The target is the RuBisCO chaperone RbcX from Gloeobacterales.

Target sequence: MDLKAITKATAKVLVSYLTYQAVRVVLDQLRETDPQRAIWFNQFSTAKTLQDGEAYLRELVAVDPALAMRVMTVREHLAEQVADFLPELVRTGVQQSNMDHRRQYIERTLQLESPAESEAETPND

Starting binder: LRLSKEFKREALSVMKYNRDAQIELFRAEVEASGLSEEEQEEKMEEFEEEKRRGYERFKRLLEEHPDD

Computed backbone of the complex, before any changes:
């Protein structure tokens, strides 16, 4: 494993771990403010593999994009705390991955709501 | 909500390999620095301890919530 591959593998592991911790933070918040949503979120997250934080987020974005955005925001904050004792490109990696998820969500939303040949029919956008 | 044993095993392996790679990169940097042998040994000891401590903290974090 060369240095570039090691760096990429390390970022993937840390981003997945931060995603796991962000989910726990959001879940704890929901238990206090919206217990029924917390039950659903816990079941969703338990049923999905959190081994790959990026795959998890893709699925969460599809079913609850607002909650997915909240998880992404929380993991960015947690990345700052990890930097204190694991000072690597974790923060930059989280920011780049969050941007990729947001871009993919926008692209899918445009394809579902307003395909290119259908744009003339819906002037609202 | 919990992390799988497979993820924990893979994560620790990757982090250990990253730690070792960073130590070797730093060693090469220190050896090229022009510092005295004693100062090089001090810098290496501090850096290696820092990286070992970071790995052990990550390991503890993975183990803190095994059954949630």
């Amino acid at each position: 494993m060369d240095l570039k591959a090691i760096t990429k593998a390390t970022a993937k592991v840390l981003v997945s771990y931060l995603t796991y911790q962000a989910v726990r933070v959001v879940l704890d918040q929901l238990r206090e403010t919206d217990p029924q949503r917390a039950i659903w979120f816990n079941q969703f997250s338990t049923a999905k593999t959190l081994q790959d934080g990026e795959a998890y987020l893709r699925e969460l974005v599809a079913v609850d994009p607002a909650l997915a955005m909240r998880v992404m925001t929380v993991r960015e904050h947690l990345a700052e705390q990890v930097a204190d004792f694991l000072p690597e490109l974790v923060r930059t990696g989280v920011q780049q991955s969050n941007m990729d998820h947001r871009r993919q969500y926008i692209e899918r939303t445009l394809q579902l709501e307003s395909p290119a040949e259908s744009e003339a029919e819906t002037p609202n956008d | 909500l919990r992390l799988s044993k497979e993820f924990k095993r893979e994560a620790l392996s990757v982090m250990k390999y990253n730690r070792d790679a960073q130590i070797e990169l730093f060693r090469a940097e220190v050896e090229a620095s022009g510092l005295s042998e004693e100062e090089q040994e001090e810098k290496m000891e501090e850096f290696e301890e820092e990286k070992r401590r970071g790995y052990e903290r990550f390991k503890r974090l993975l183990e803190e919530h095994p059954d949630d």

All structures here are computed rather than measured, as is every verdict on whether a substitution strengthens, weakens or maintains binding.

## Round 1

Problem: What do N18K and A21S, in the binder's first helix, do to binding?

Solution: They are expected to hurt badly. N18 touches target I6 and hydrogen-bonds to target T10, while A21 grazes I6. The variant cannot be placed reliably, perhaps because lysine brings charge to an uncharged patch. The starting binder remains the working design, which changes only when a round improves on it.

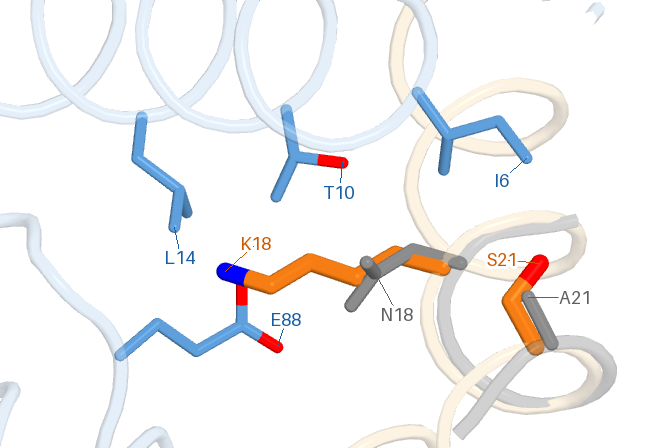
N18K and A21S overlaid on the earlier pose near target I6 and T10, with old side chains gray, new ones orange and target residues blue. In every panel, a dashed line is a polar contact in that particular model; the text follows the consensus of the predictions, so the two can differ.

## Round 2

Problem: How does the binder fare with F58R and L61W in its second helix?

Solution: It is predicted to bind far worse. F58 lies against target L14 and Y17, and L61 against target F85. No dependable pose emerges afterward. Charge or extra bulk may disrupt this hydrophobic patch.

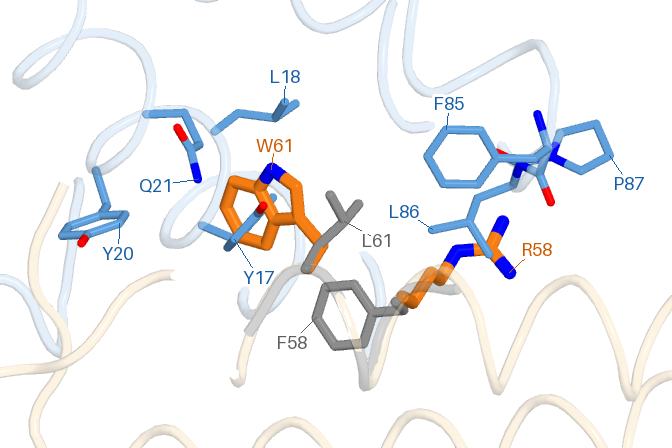
F58R and L61W overlaid on the earlier pose near target Y17 and F85.

## Round 3

Problem: What follows from L3I in the binder's opening loop and R57F in its second helix?

Solution: Much worse binding is predicted. L3 rests on target Y17 and Y20, and R57 on target F85. The variant's placement is uncertain, so its contacts cannot show whether altered branching or lost charge matters more.

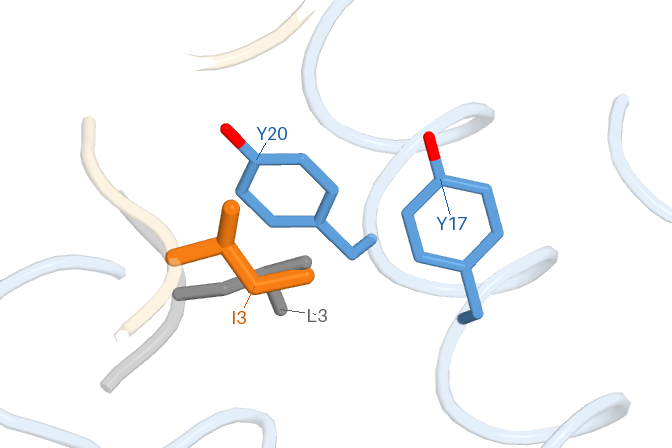
L3I beside target Y17 and Y20.

## Round 4

Problem: Do Q22L in the binder's first helix and H65F in its closing loop help or hurt?

Solution: The pair is expected to hurt greatly. Position 22 makes no lasting contact either way. H65 hydrogen-bonds to target R24, whereas phenylalanine spreads over target Y17, Y20, Q21 and R24 without that bond. Binder L3, F7 and L62 all lose contact with target Y17, suggesting that the new ring disturbs existing packing.

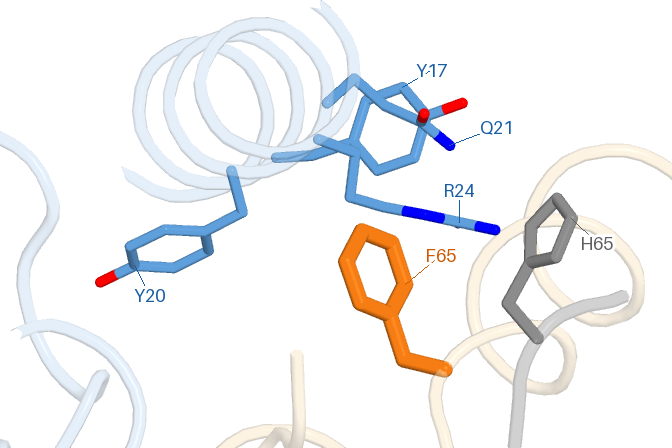
H65F among target Y17, Y20, Q21 and R24.

## Round 5

Problem: Suppose the binder takes L3F in the opening loop and F7H in the first helix. What happens?

Solution: It is predicted to bind far worse, with no trustworthy pose. F7 sits against target S16, Y17 and Q51, sharing that tyrosine with binder L3. Histidine may be too polar here, or a ring at position 3 too bulky.

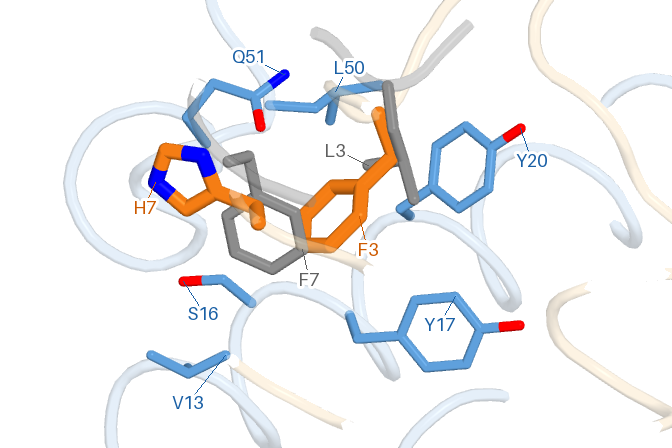
L3F and F7H near target S16, Y17, Y20 and Q51.

## Round 6

Problem: What is the effect of F7Q and N18L, both in the binder's first helix?

Solution: Together they are expected to hurt severely. Glutamine removes the ring lying against target Y17, and leucine's side chain cannot hydrogen-bond to target T10. Either loss could matter, and the new contacts are unresolved.

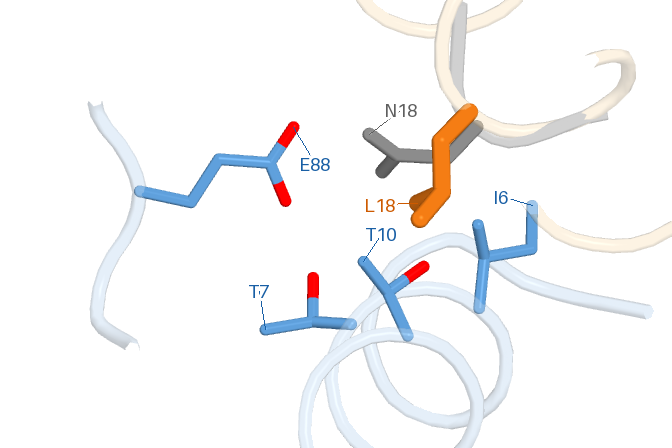
N18L overlaid on the earlier pose near target I6, T7 and T10.

## Round 7

Problem: How do F7I and L61T, one in each binder helix, compare with the working design?

Solution: Predicted binding is much worse, and no clear pose forms. Both side chains become smaller and branch near the backbone, so they may fall short of target Y17 and F85, which F7 and L61 respectively reach.

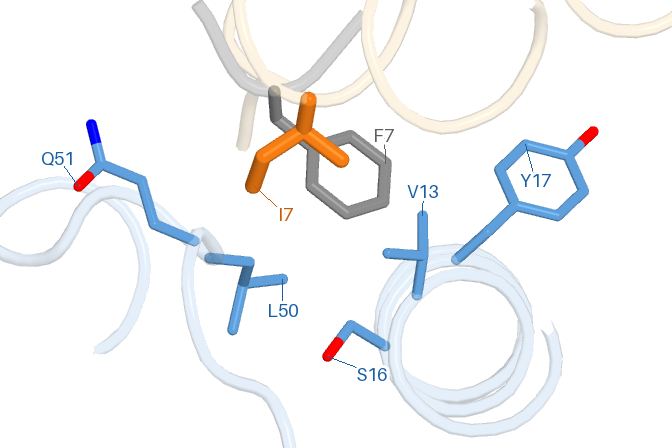
F7I near target S16, Y17 and Q51.

## Round 8

Problem: What about F7V, with D68N at the binder's last position?

Solution: This variant is predicted to bind far worse and cannot be positioned with confidence. D68 has no stable target partner, so the likelier cause is the loss of the F7 ring from target S16, Y17 and Q51.

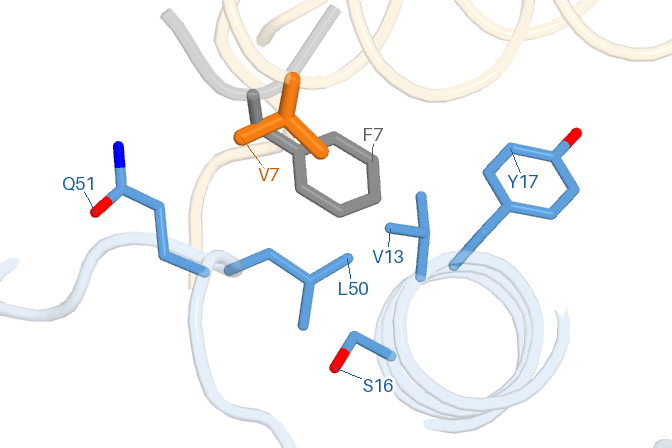
F7V near target V13, S16, Y17 and Q51.

## Round 9

Problem: The binder receives Y17I in its first helix and F58L in its second. How does binding respond?

Solution: The substitutions are expected to hurt a great deal. Binder Y17 covers target M1 and I6, while F58 meets target L14 and Y17. The new arrangement is uncertain. Both replacements are hydrophobic, which hints that size or shape matters too.

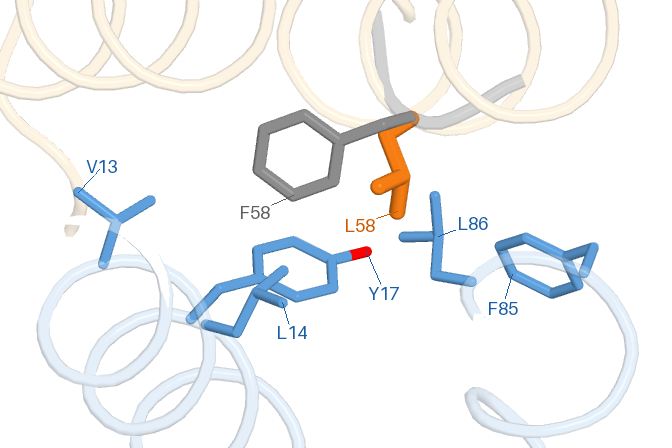
F58L overlaid on the earlier pose near target L14, Y17 and F85.

## Round 10

Problem: What comes of S4A in the binder's opening loop and L61M in its second helix?

Solution: The binder is predicted to bind worse. Position 4 only brushes target Q51 before and after. Position 61 shifts from target F85 to Y17, and binder H65 gains a hydrogen bond to target Y20. Leaving F85 may cost more than these contacts return.

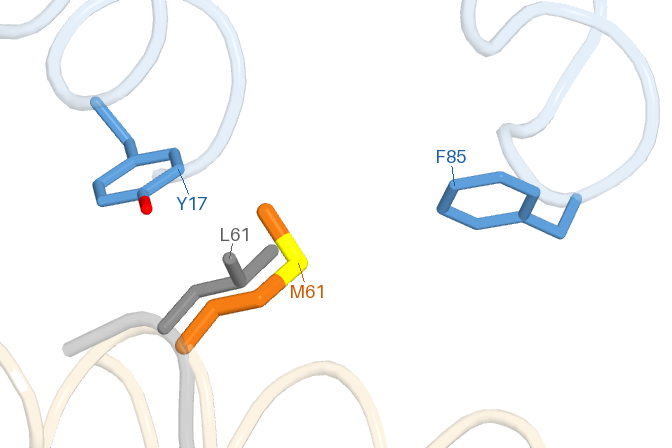
L61M with target Y17 and F85.

## Round 11

Problem: What comes of G54A and L62M, both in the binder's second helix?

Solution: They are expected to help, and both enter the working design. The contacts do not explain why: position 54 still grazes target F85, position 62 still rests on target Y17, and binder F58 loses that tyrosine. Alanine may steady the helix, or flexible methionine may fit more comfortably.

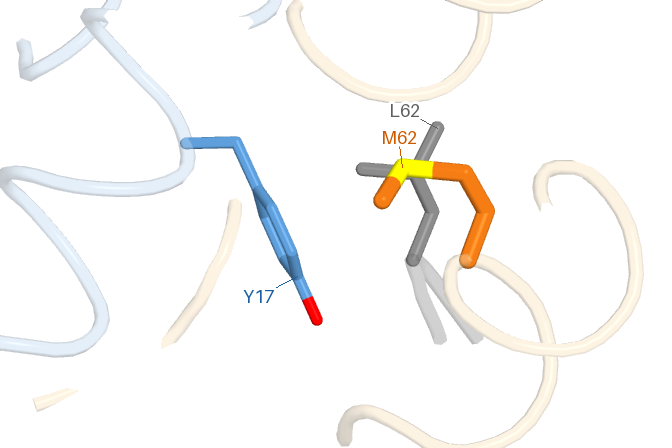
L62M beside target Y17.

## Round 12

Problem: How does the working design respond to F58I and L61F in the same helix?

Solution: It is predicted to bind much worse. Position 58 leaves target L14 for F85 and L86. Position 61, by now touching target Y17 and F85, adds V82. Other contacts form nearby, but in the first helix binder E10, A11 and V14 lose target Q51, V13 and A9 respectively. Repacking one helix appears to unseat the other.

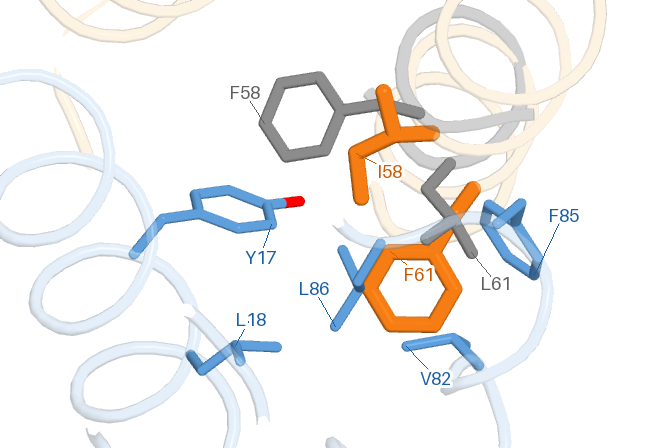
L61F and F58I near target Y17, V82, F85 and L86, with the old binder overlaid on the new pose.

## Round 13

Problem: Do R2E and L3Y in the binder's opening loop help or hurt?

Solution: They are expected to hurt sharply, leaving no reliable pose. R2 only skims target Y20, while L3 nestles against target Y17 and Y20. Tyrosine may crowd those rings, although the charge reversal could also contribute.

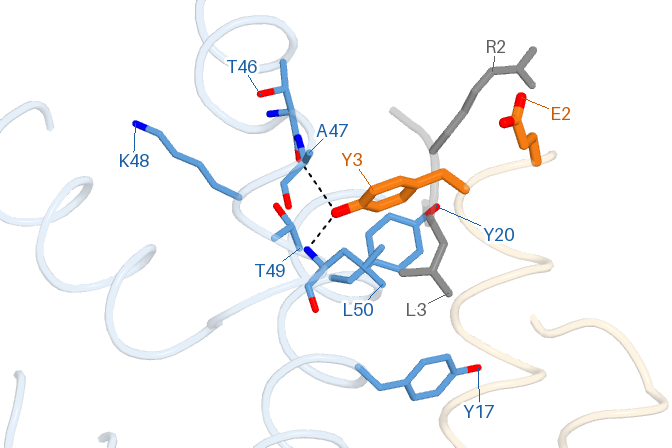
L3Y and R2E near target Y17, Y20 and K48.

## Round 14

Problem: What happens when L1M, at the binder's first position, accompanies F7Q?

Solution: Far worse binding is predicted, with the new contacts undetermined. L1 tucks among target Y20, V23, L27, S45 and L50. Methionine keeps its hydrophobic character, so suspicion falls more on F7Q, though it is never tested alone.

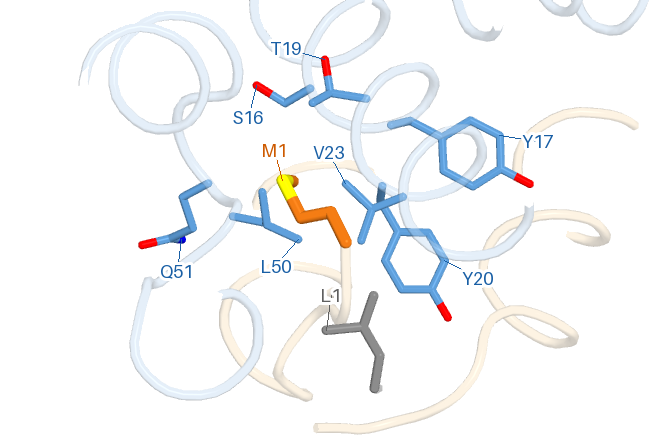
L1M overlaid on the earlier pose near target Y20, V23 and L50.

## Round 15

Problem: How do F7W and Q22S in the binder's first helix fare?

Solution: They are expected to hurt. Tryptophan keeps target Y17 and Q51 but trades S16 for V13. Position 22 loses a faint contact with target L3, and binder E10 loses its hydrogen bond to target Q51. The setback is milder than with other F7 variants, suggesting that a large aromatic ring partly fills phenylalanine's role.

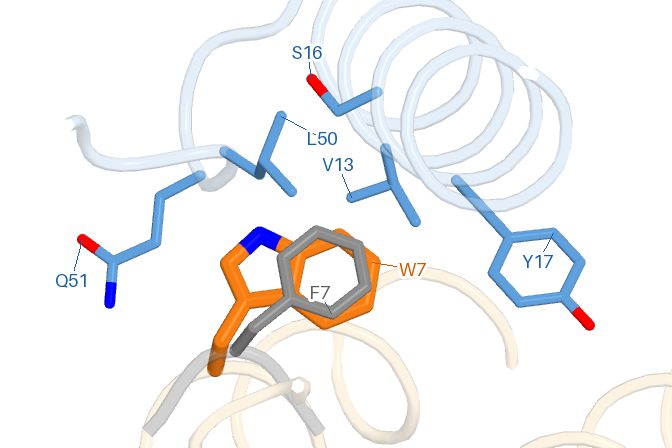
F7W among target V13, S16, Y17 and Q51.

## Round 16

Problem: What do L3R in the binder's opening loop and E6D in its first helix bring?

Solution: The variant is predicted to bind far worse and finds no convincing placement. E6 only lightly meets target Q51, so swapping leucine for a long, charged side chain against target Y17 and Y20 seems the likelier cause.

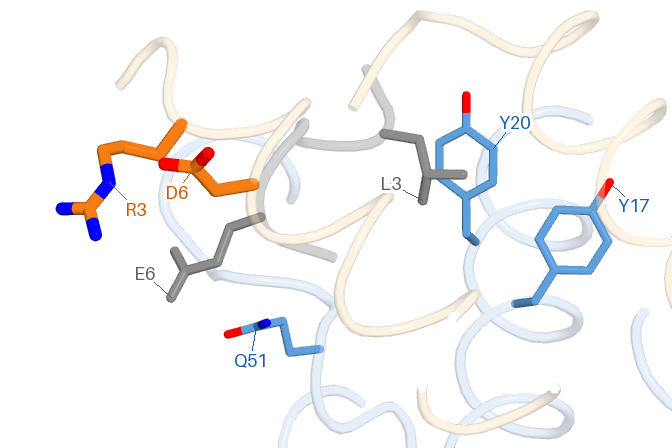
L3R and E6D overlaid on the earlier pose near target Y17, Y20 and Q51.

## Round 17

Problem: L1Q and R2L move a leucine one step along the binder's opening loop. What results?

Solution: The move is expected to hurt greatly. Q1 abandons the cluster around target Y20, V23 and L50 and merely brushes T46. L2 meets target Y20 and S45 and forms a backbone hydrogen bond with target L50, apparently too little to replace L1.

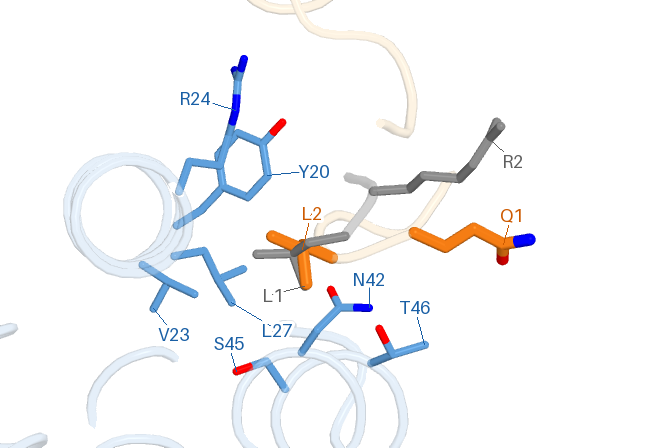
L1Q and R2L near target Y20, V23, S45 and T46.

## Round 18

Problem: What is the effect of N18Y in the binder's first helix and H65Q in its closing loop?

Solution: The binder is predicted to bind better, and both substitutions are kept. Y18 gives up asparagine's hydrogen bond to target T10 but lies across I6, T7 and T10. In the working design, H65 hydrogen-bonds to target Y17, Q21 and R24; Q65 bonds to Y20, Q21 and R24 and still touches both tyrosines. Binder M15 moves from target L14 to F85, which binder A54 also engages. Broader packing at 18 or better polar geometry at 65 may be responsible.

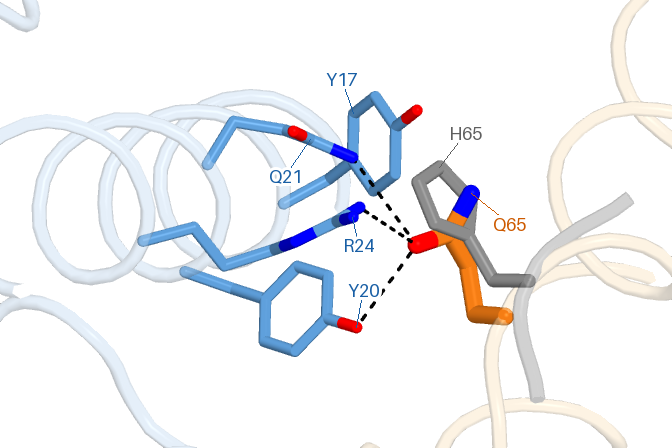
H65Q among target Y17, Y20, Q21 and R24.

## What the predictions favor

The best design carries N18Y, G54A, L62M and H65Q, and is predicted to bind far better than the start.

Final binder: LRLSKEFKREALSVMKYYRDAQIELFRAEVEASGLSEEEQEEKMEEFEEEKRRAYERFKRLMEEQPDD

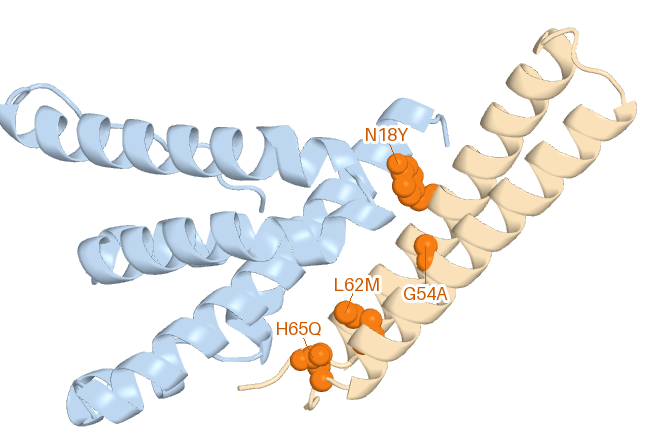
The final complex, with the target pale blue, the binder pale orange and side chains that differ from the start as orange spheres.

The predictions favor closely fitted hydrophobic side chains around target Y17 and Y20: leucine at binder positions 1 and 3, and phenylalanine at 7. Binder F58 and L61 suit the patch formed by target L14, Y17 and F85, while binder A11 and V14 cover target V13.

Since substitutions come in pairs, individual preferences are inferences. Alanine at binder position 54 is favored together with methionine at 62. So is tyrosine at 18, over target I6 and T10, together with glutamine at 65, hydrogen-bonding around target Q21 and R24. The predictions argue against adding charge or bulk at binder positions 3, 58 and 61, shrinking the rings at 7 and 58, or gaining local contacts at the expense of packing elsewhere.